# Nanobody substitutions against an FmdB zinc ribbon protein

The target was the regulatory protein FmdB zinc ribbon domain-containing protein from Bdellovibrionales.

Target sequence, possibly a single domain: MSAETIQVEKLPAVATNMYYACKKCDADRYHKVIAHVDSERAKIECEVCGSVKTYRVKKTKAGVKKTTTRRRKSKTPADIWAELKETVDVASPMTYDMKQRFEANSAIEHPKFGLGVVTEVQALKIHVTFEDGDRYLVHNRG

Starting nanobody, numbered sequentially like the target: QVQLQESGGGLVQAGGSLRLSCAASGNISRGFERGWYRQAPGKEREFVAAIEQYDYTGYADSVKGRFTISRDNAKNTVYLQMNSLKPEDTAVYYCASDLDEYWGQGTQVTVSS

Co-folded model of the target and the binder:
Amino acid sequence: MSAETIQVEKLPAVATNMYYACKKCDADRYHKVIAHVDSERAKIECEVCGSVKTYRVKKTKAGVKKTTTRRRKSKTPADIWAELKETVDVASPMTYDMKQRFEANSAIEHPKFGLGVVTEVQALKIHVTFEDGDRYLVHNRG
Amino acid sequence: QVQLQESGGGLVQAGGSLRLSCAASGNISRGFERGWYRQAPGKEREFVAAIEQYDYTGYADSVKGRFTISRDNAKNTVYLQMNSLKPEDTAVYYCASDLDEYWGQGTQVTVSS
């Protein structure tokens, strides 16, 4: 019988920033962490439009089965990652360096996050999919 | 609005060191990226160093190994430690925030032979 174990990422500290989707802006924006509601939830404020929303750290329960949902199964970050590895050449990744320019559908090796695939490119930032999830990183800085 | 104020510039002999500071004022809530640039007389402004939200850093090749960018989030301040200074490091140094959206007014660094 497995005990219910919850693995929870820590909330960002109050008064720090985080990059997050803003529905009002219909874009990803920097948000300020205003306050922690509890150990798992924080109020965050979009720095562009001022909208406030609640951010919840992701919970991962070891051994938990999804037993009551019959809707279409959502892909996990690992599922998305596995699919990207099948379509993108990851054998010779470029080392991440914020000065380097990266291209969509190319592999990178990040010093902290490991192997990732660039899925979107903007002038000074890239969207990168790693096995453990997505991040925006600085690129073309130089 | 974010306001940035540089300090710590001055005159130093070649081989010497300086530490620049960039304090952000107001309710700065942006910590995605902070950077340093410099502009020598008659030249275009050039990238020097940046630090991003995961504390990863990047440096121009001309300063790598000699300059170190760091930050103190409690003070909303970013530092540029400049060691082994050369006359060609002479410039006005600017700090910038959030992919160059905000800029300071600059601080002069002069490195004498």
């Amino acid at each position: 019988m497995s005990a219910e174990t919850i693995q929870v990422e820590k909330l960002p500290a109050v008064a720090t920033n985080m990059y997050y989707a803003c529905k009002k802006c219909d874009a990803d924006r920097y948000h300020k962490v205003i306050a922690h509601v509890d150990s798992e939830r924080a109020k965050i404020e979009c720095e562009v439009c001022g909208s406030v929303k609640t951010y919840r750290v992701k919970k991962t329960k070891a051994g938990v089965k999804k037993t009551t949902t019959r809707r279409r199964k959502s892909k996990t970050p690992a599922d998305i990652w596995a699919e990207l590895k099948e379509t993108v050449d990851v054998a010779s990744p470029m080392t991440y360096d914020m000065k380097q320019r990266f291209e969509a559908n190319s592999a990178i090796e990040h010093p902290k996050f490991g192997l990732g695939v660039v899925t979107e490119v903007q002038a000074l930032k890239i969207h990168v999919t790693f096995e453990d999830g997505d991040r925006y990183l600085v690129h073309n800085r130089g | 609005q974010v306001q940035l104020q540089e300090s710590g510039g001055g005159l130093v002999q070649a081989g010497g060191s300086l530490r620049l500071s960039c304090a952000a004022s107001g309710n700065i809530s942006r910590g995605f990226e902070r950077g340093w640039y410099r502009q020598a007389p008659g030249k275009e402004r050039e990238f020097v160093a940046a630090i991003e939200q995961y504390d990863y850093t990047g440096y121009a090749d001309s300063v790598k190994g000699r300059f170190t960018i760091s930050r103190d989030n409690a003070k909303n301040t970013v530092y540029l430690q400049m060691n082994s200074l050369k006359p060609e490091d002479t410039a006005v140094y600017y700090c910038a925030s959030d992919l160059d959206e905000y800029w300071g007014q600059g601080t002069q660094v002069t490195v004498s032979s």

All structures and effects on binding described here were computed, and none was tested by experiment.

## S29D

Binder S29, in CDR1, had no steady contact with the target. Relative to the parent sequence, S29D was predicted to make the interaction neither stronger nor weaker. The aspartate also found no partner, so its charge apparently had nothing to act on. The parent sequence was kept.

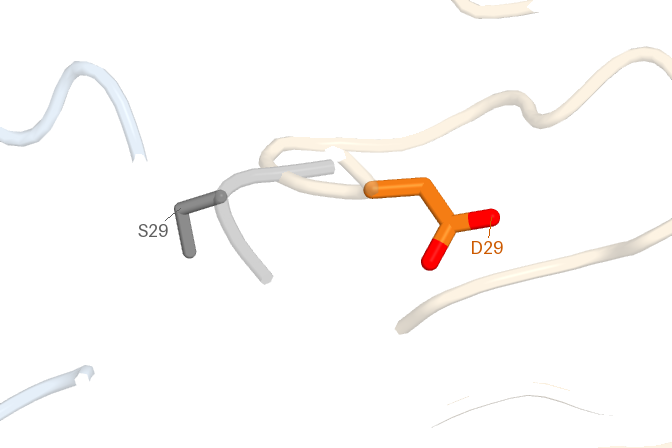
S29D, with the old side chain gray and the new one orange; target residues are blue in these close-ups, but none is near enough to appear here. Only one of the repeated predictions is pictured each time, with dashes for its possible hydrogen bonds; some don't hold up in repeat predictions, and the text doesn't count them.

## D98E

Binder D98, in CDR3, likewise lacked a lasting contact. The D98E change was predicted to be neutral for binding. Glutamate carried the same charge one methylene farther and still did not engage the target, and D98 was retained.

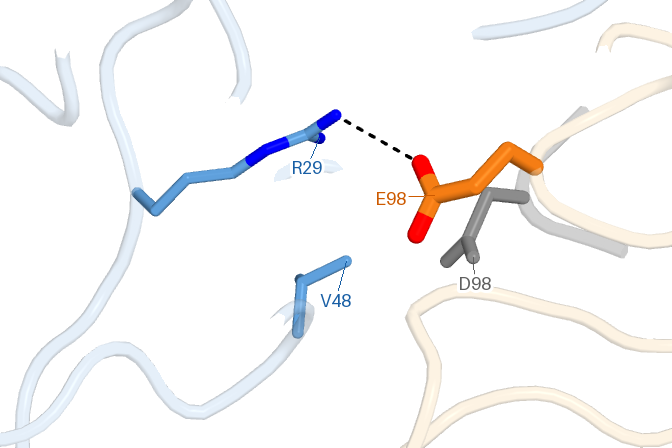
D98E, with target R29 and V48.

## L99I

Binder L99, in CDR3, lay against target L124 and V138. The L99I variant and the parent sequence were expected to bind about equally well, and leucine stayed. In a shifted pose, isoleucine met target L124 and K125. Binder Y54 gained contact with target K112, while binder D100 lost its salt bridge to target R141, changes that may have offset one another.

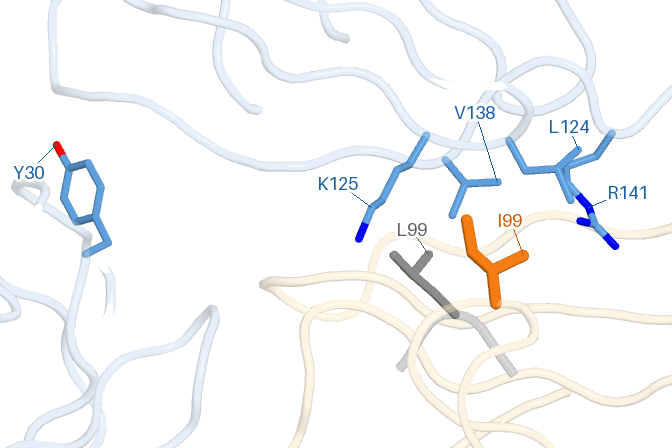
L99I, with target L124, K125, V138 and R141.

## D100A

Binder D100, in CDR3, formed a salt bridge with target R141. Compared with the parent sequence, D100A left the predicted interaction about as strong, and it was not adopted. Alanine only grazed R141. The ion pair thus seemed dispensable, as exposed salt bridges often are when water solvates the separated charges well.

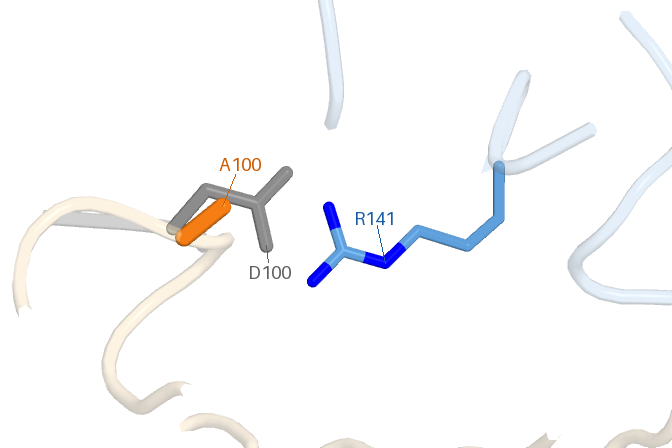
D100A, with target R141.

## Y54M

Binder Y54, in CDR2, rested on target F113, R135 and L137. The Y54M change was predicted to help binding, and this variant became the parent sequence.

Methionine kept only the contact with F113, and the pose shifted. Binder Y56 gained target K112, but binder F32 left target V138, binder L99 left target L124, and binder E33 lost its salt bridge to target R141. These losses make the gain hard to explain from contacts alone. A flexible thioether may have let CDR2 settle more comfortably than the rigid ring had.

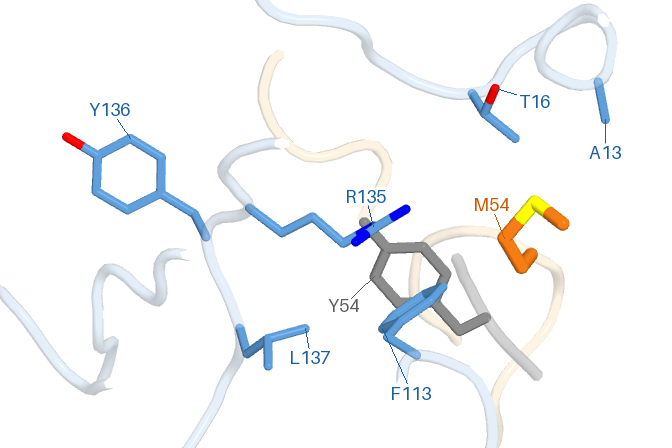
Y54M, with target F113, R135, Y136 and L137.

## F32P

Binder F32, in CDR1, now only brushed target E47. The F32P variant was modeled as binding about as well as the parent sequence, which was retained. The pose moved, and proline lay against target Y30. The phenyl ring had probably contributed too little for its removal to matter.

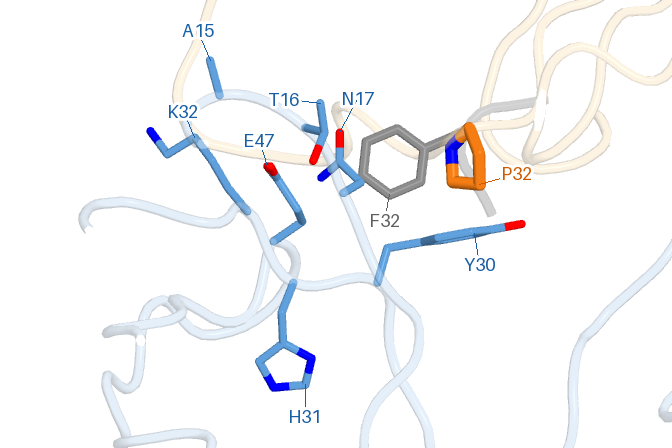
F32P, with target Y30, H31, K32 and E47.

## E52L

Binder E52, in CDR2, hydrogen-bonded to target Y96 and to the backbone of target V138, while packing against target M98, L137 and V138. Relative to the parent sequence, E52L was predicted to make the interaction much weaker, and it was discarded. No reliable bound arrangement emerged. Leucine suited the nonpolar neighbors in principle but could form neither hydrogen bond, which suggests that the site needed the carboxylate.

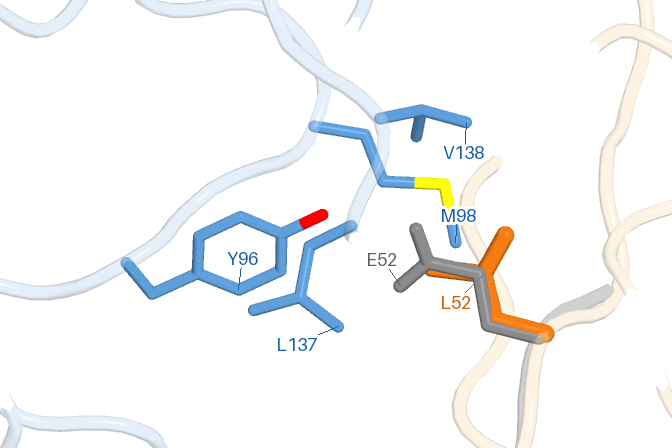
E52L overlaid on the parent pose, with target Y96, M98, L137 and V138.

## G58I

Binder G58, in CDR2, made marginal contact with target M98. The G58I change was predicted to hurt binding severely, so glycine was kept. The variant could not be placed on the target with confidence. A β-branched side chain may have crowded M98 or distorted the binder's backbone; a position with little contact does not necessarily have room to spare.

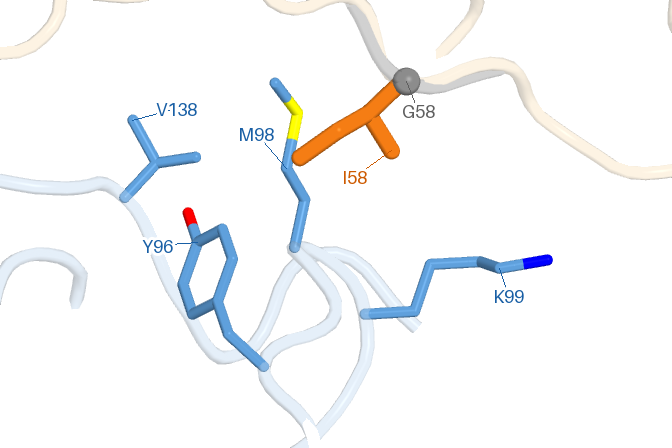
G58I overlaid on the parent pose, with target Y96, M98, K99 and V138.

## E52R

Binder E52 still held its hydrogen bonds to target Y96 and the V138 backbone, flanked by target M98 and L137. The E52R variant was expected to bind far more weakly than the parent sequence and was set aside. Its bound pose was uncertain. Arginine is polar, but it is longer, oppositely charged and a hydrogen-bond donor. Together with the leucine result, this pointed to a need for an acceptor of about glutamate's size.

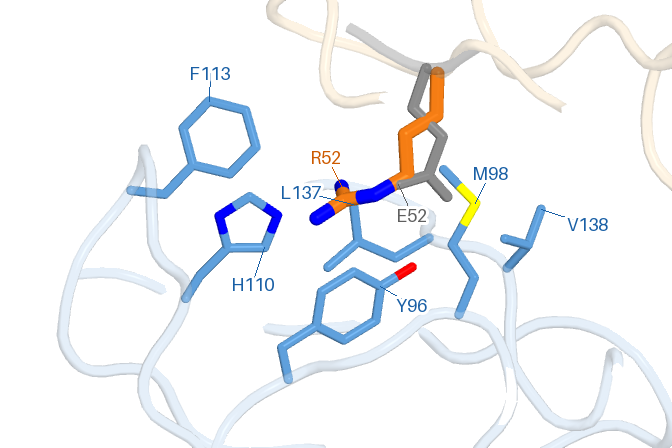
E52R overlaid on the parent pose, with target Y96, M98, L137 and V138.

## F32I

Binder F32 remained in glancing contact with target E47. Against the parent sequence, F32I made the computed interaction neither stronger nor weaker, and it was not carried forward. Isoleucine touched E47 just as lightly. Binder Y59 gained a backbone hydrogen bond to target K99, and the salt bridge to target R141 passed from binder D100 to binder D98, apparently with little net effect.

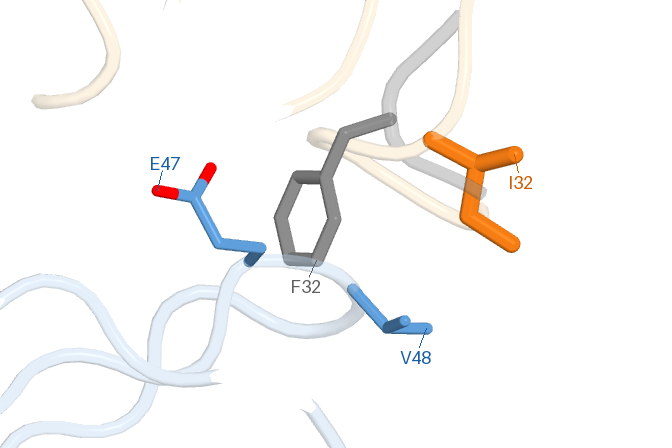
F32I, with target E47 and V48.

## L99W + D100N

In CDR3, binder L99 packed against target K125 and V138, and binder D100 was paired with target R141. The L99W + D100N change was predicted to help binding, and both substitutions entered the parent sequence.

Tryptophan kept the leucine's partners and added target Y136, while asparagine gave up the salt bridge and lay against target L124. The broad indole plausibly covered more nonpolar surface, and the earlier D100A variant had suggested that the charge was expendable. Neither substitution was tried alone, however, so the gain belonged to the pair.

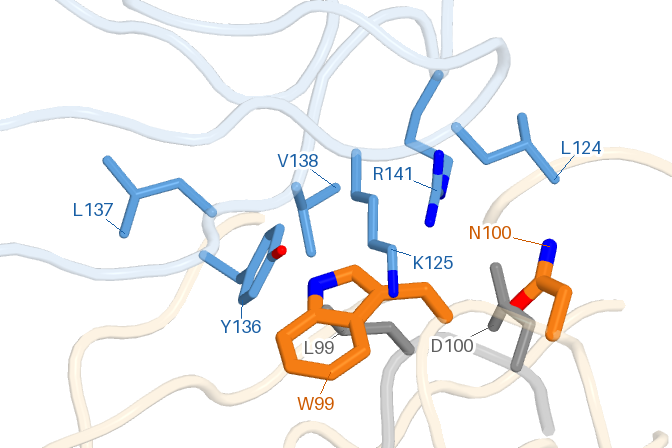
L99W + D100N, with target L124, K125, Y136, V138 and R141.

## Y56K

Binder Y56, in CDR2, was nestled among target Y96, M98, H110, P111 and K112. The Y56K variant was predicted to bind much more weakly than the parent sequence, so tyrosine stayed. No dependable complex was obtained. Lysine probably could not replace a flat ring among these aromatic and aliphatic groups, and it would have brought positive charge close to K112.

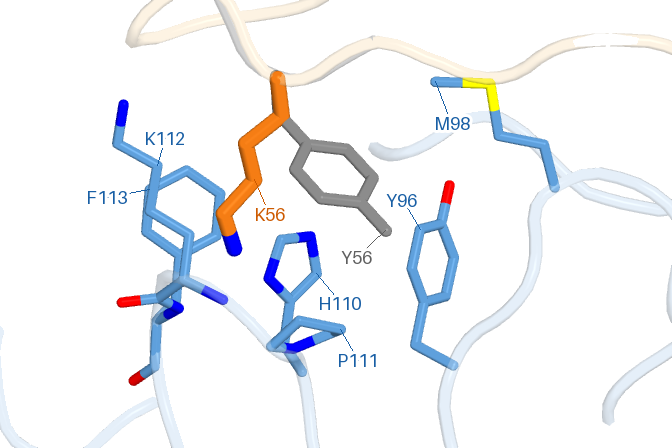
Y56K overlaid on the parent pose, with target Y96, M98, H110, P111 and K112.

## S29L

Binder S29 had by now come to rest against target C49. Relative to the parent sequence, S29L left the predicted strength of the interaction essentially unchanged, and serine was kept. The pose shifted and leucine made no persistent contact. As with aspartate earlier, the new side chain seemed to find nothing to hold.

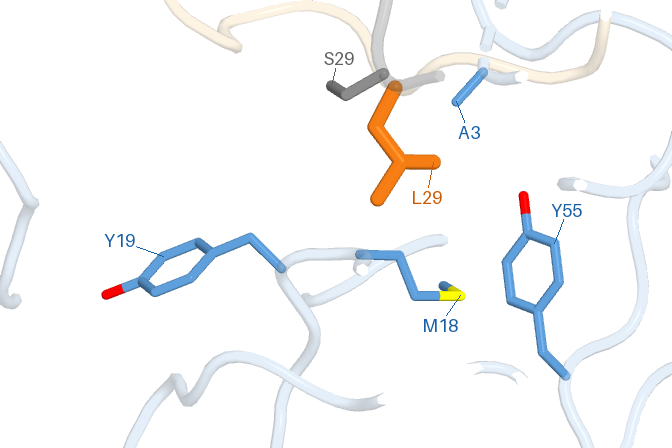
S29L, with target A3, M18, Y19 and Y55.

## F32M

Binder F32 lay against target V48 in the current parent sequence. The F32M change was computed to help binding and was carried forward.

In a shifted pose, methionine packed against target E47 and G50, in the stretch containing target C46 and C49. Binder W99 gained C49 and binder E101 formed a salt bridge with target K24, although binder N100 lost its packing against target L124. A slender, unbranched chain may have followed this surface better than phenylalanine. Proline and isoleucine had brought no such benefit, though they were tried before CDR3 changed.

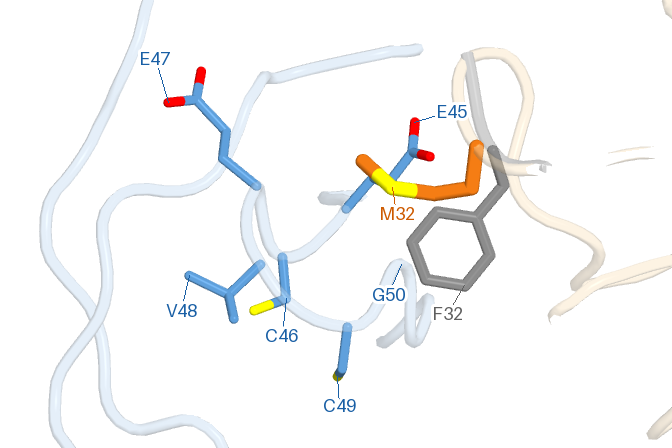
F32M, with target C46, E47, V48, C49 and G50.

## N100H

Binder N100 was only lightly in touch with target L124 and R141. The N100H variant was expected to bind more weakly than the parent sequence and was dropped. Histidine packed against L124, and binder E33 regained its salt bridge to R141. However, binder S29 lost target G50, and binder M32 lost target E47 and G50. Accommodating the ring in CDR3 may have pulled CDR1 off the target.

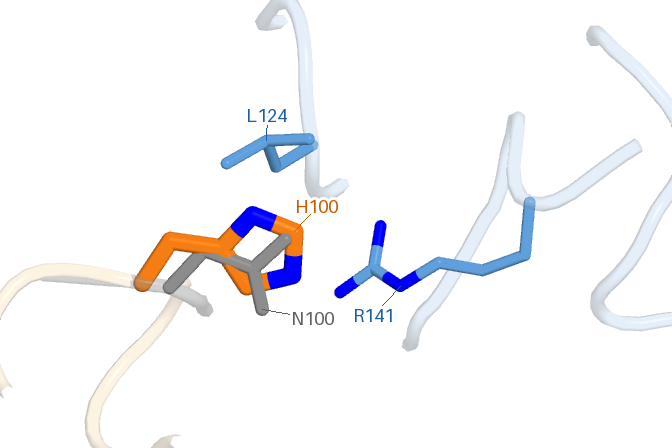
N100H, with target L124 and R141.

## G31H

Binder G31, in CDR1, had no stable contact with the target. Relative to the parent sequence, G31H was predicted to make the interaction stronger, and the variant became the new parent sequence. Histidine only skimmed target E45, while binder N100 recovered its packing against target L124. So faint a direct contact hardly explains the gain, and replacing glycine may instead have steadied the loop.

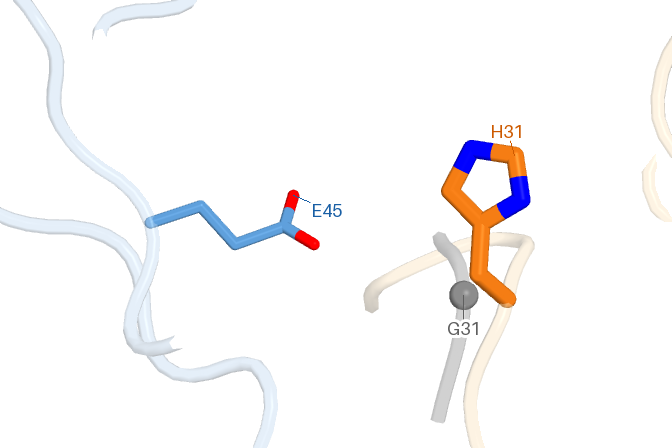
G31H, with target E45.

## S29R + E52Y

Binder S29 now hydrogen-bonded to target E45 and lay against target G50. Binder E52 retained its hydrogen bonds to target Y96 and the V138 backbone, with packing against target M98, L137 and V138. The S29R + E52Y change was predicted to hurt binding greatly, and neither substitution was kept.

The variant yielded no trustworthy pose. Loss of the glutamate was the likelier cause, given the other replacements at position 52, but arginine at position 29 was never isolated and could also have contributed.

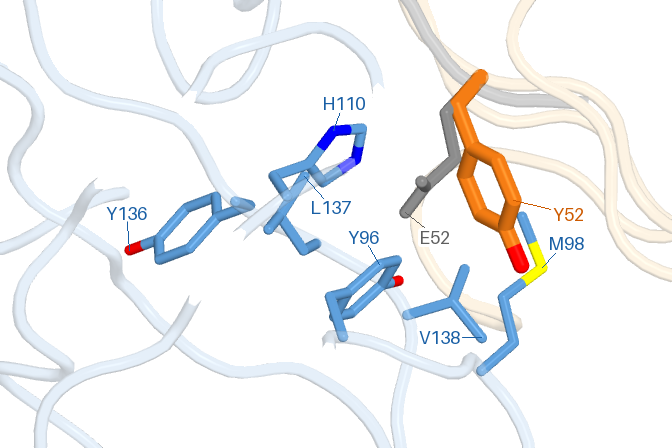
E52Y from the double variant, overlaid on the parent pose, with target Y96, M98, L137 and V138.

## N100Y

Binder N100 packed against target L124. The N100Y variant was modeled as binding far more weakly than the parent sequence and was rejected. Tyrosine contacted L124 and both packed against and hydrogen-bonded to target R141. Yet the pose shifted, separating binder S29 from target E45 and G50, and binder M32 from target V48. As with histidine, a ring here seemed to gain local contact at the expense of CDR1.

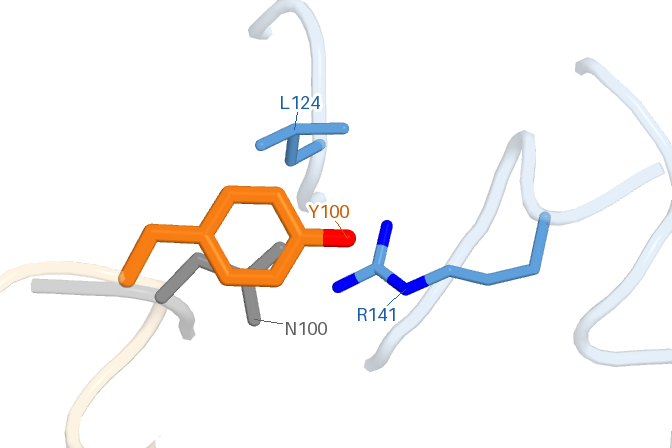
N100Y, with target L124 and R141.

## The best design and what the target favored

The best design carried G31H + F32M + Y54M + L99W + D100N. It was predicted to bind far better than the starting nanobody, with a confidently modeled interface.

Final sequence: QVQLQESGGGLVQAGGSLRLSCAASGNISRHMERGWYRQAPGKEREFVAAIEQMDYTGYADSVKGRFTISRDNAKNTVYLQMNSLKPEDTAVYYCASDWNEYWGQGTQVTVSS

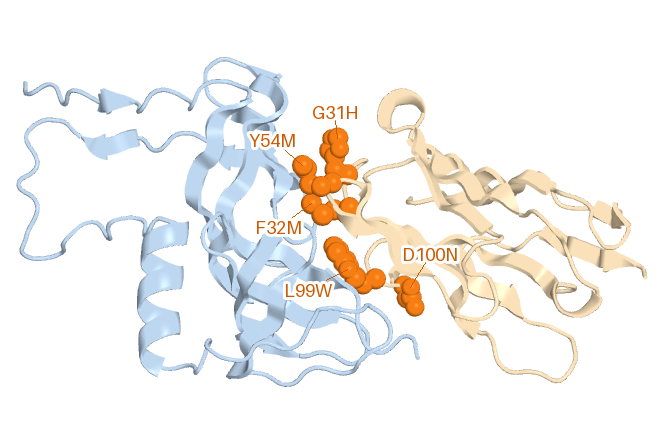
The whole final complex, with the target pale blue, the binder pale orange and the side chains that differ from the start as orange spheres.

The predictions pointed to CDR2 as the anchor. They favored glutamate at binder position 52, hydrogen-bonded to target Y96 and the V138 backbone, and a tyrosine ring at 56 among target Y96, M98 and H110 to K112. They also preferred glycine at 58 and flexible methionine at 54, against target K112 and F113. Binder Y37 and F47 met target R141, and binder Y59 and D61 held target K99, although these positions were never varied.

In the other loops, the models favored methionine at binder position 32 along target E47 to G50, with histidine beside it at 31. Binder S29 hydrogen-bonded to target E45, and binder E101 paired with target K24. Tryptophan at 99, spanning target C49, K125, Y136 and V138, was favored in combination with a compact asparagine at 100, beside target L124.

The predictions argued against replacing binder E52, putting bulk at 58 or exchanging the ring at 56 for a positive charge. They also disfavored aromatic rings at 100, where added contact with the target coincided with a looser hold by CDR1.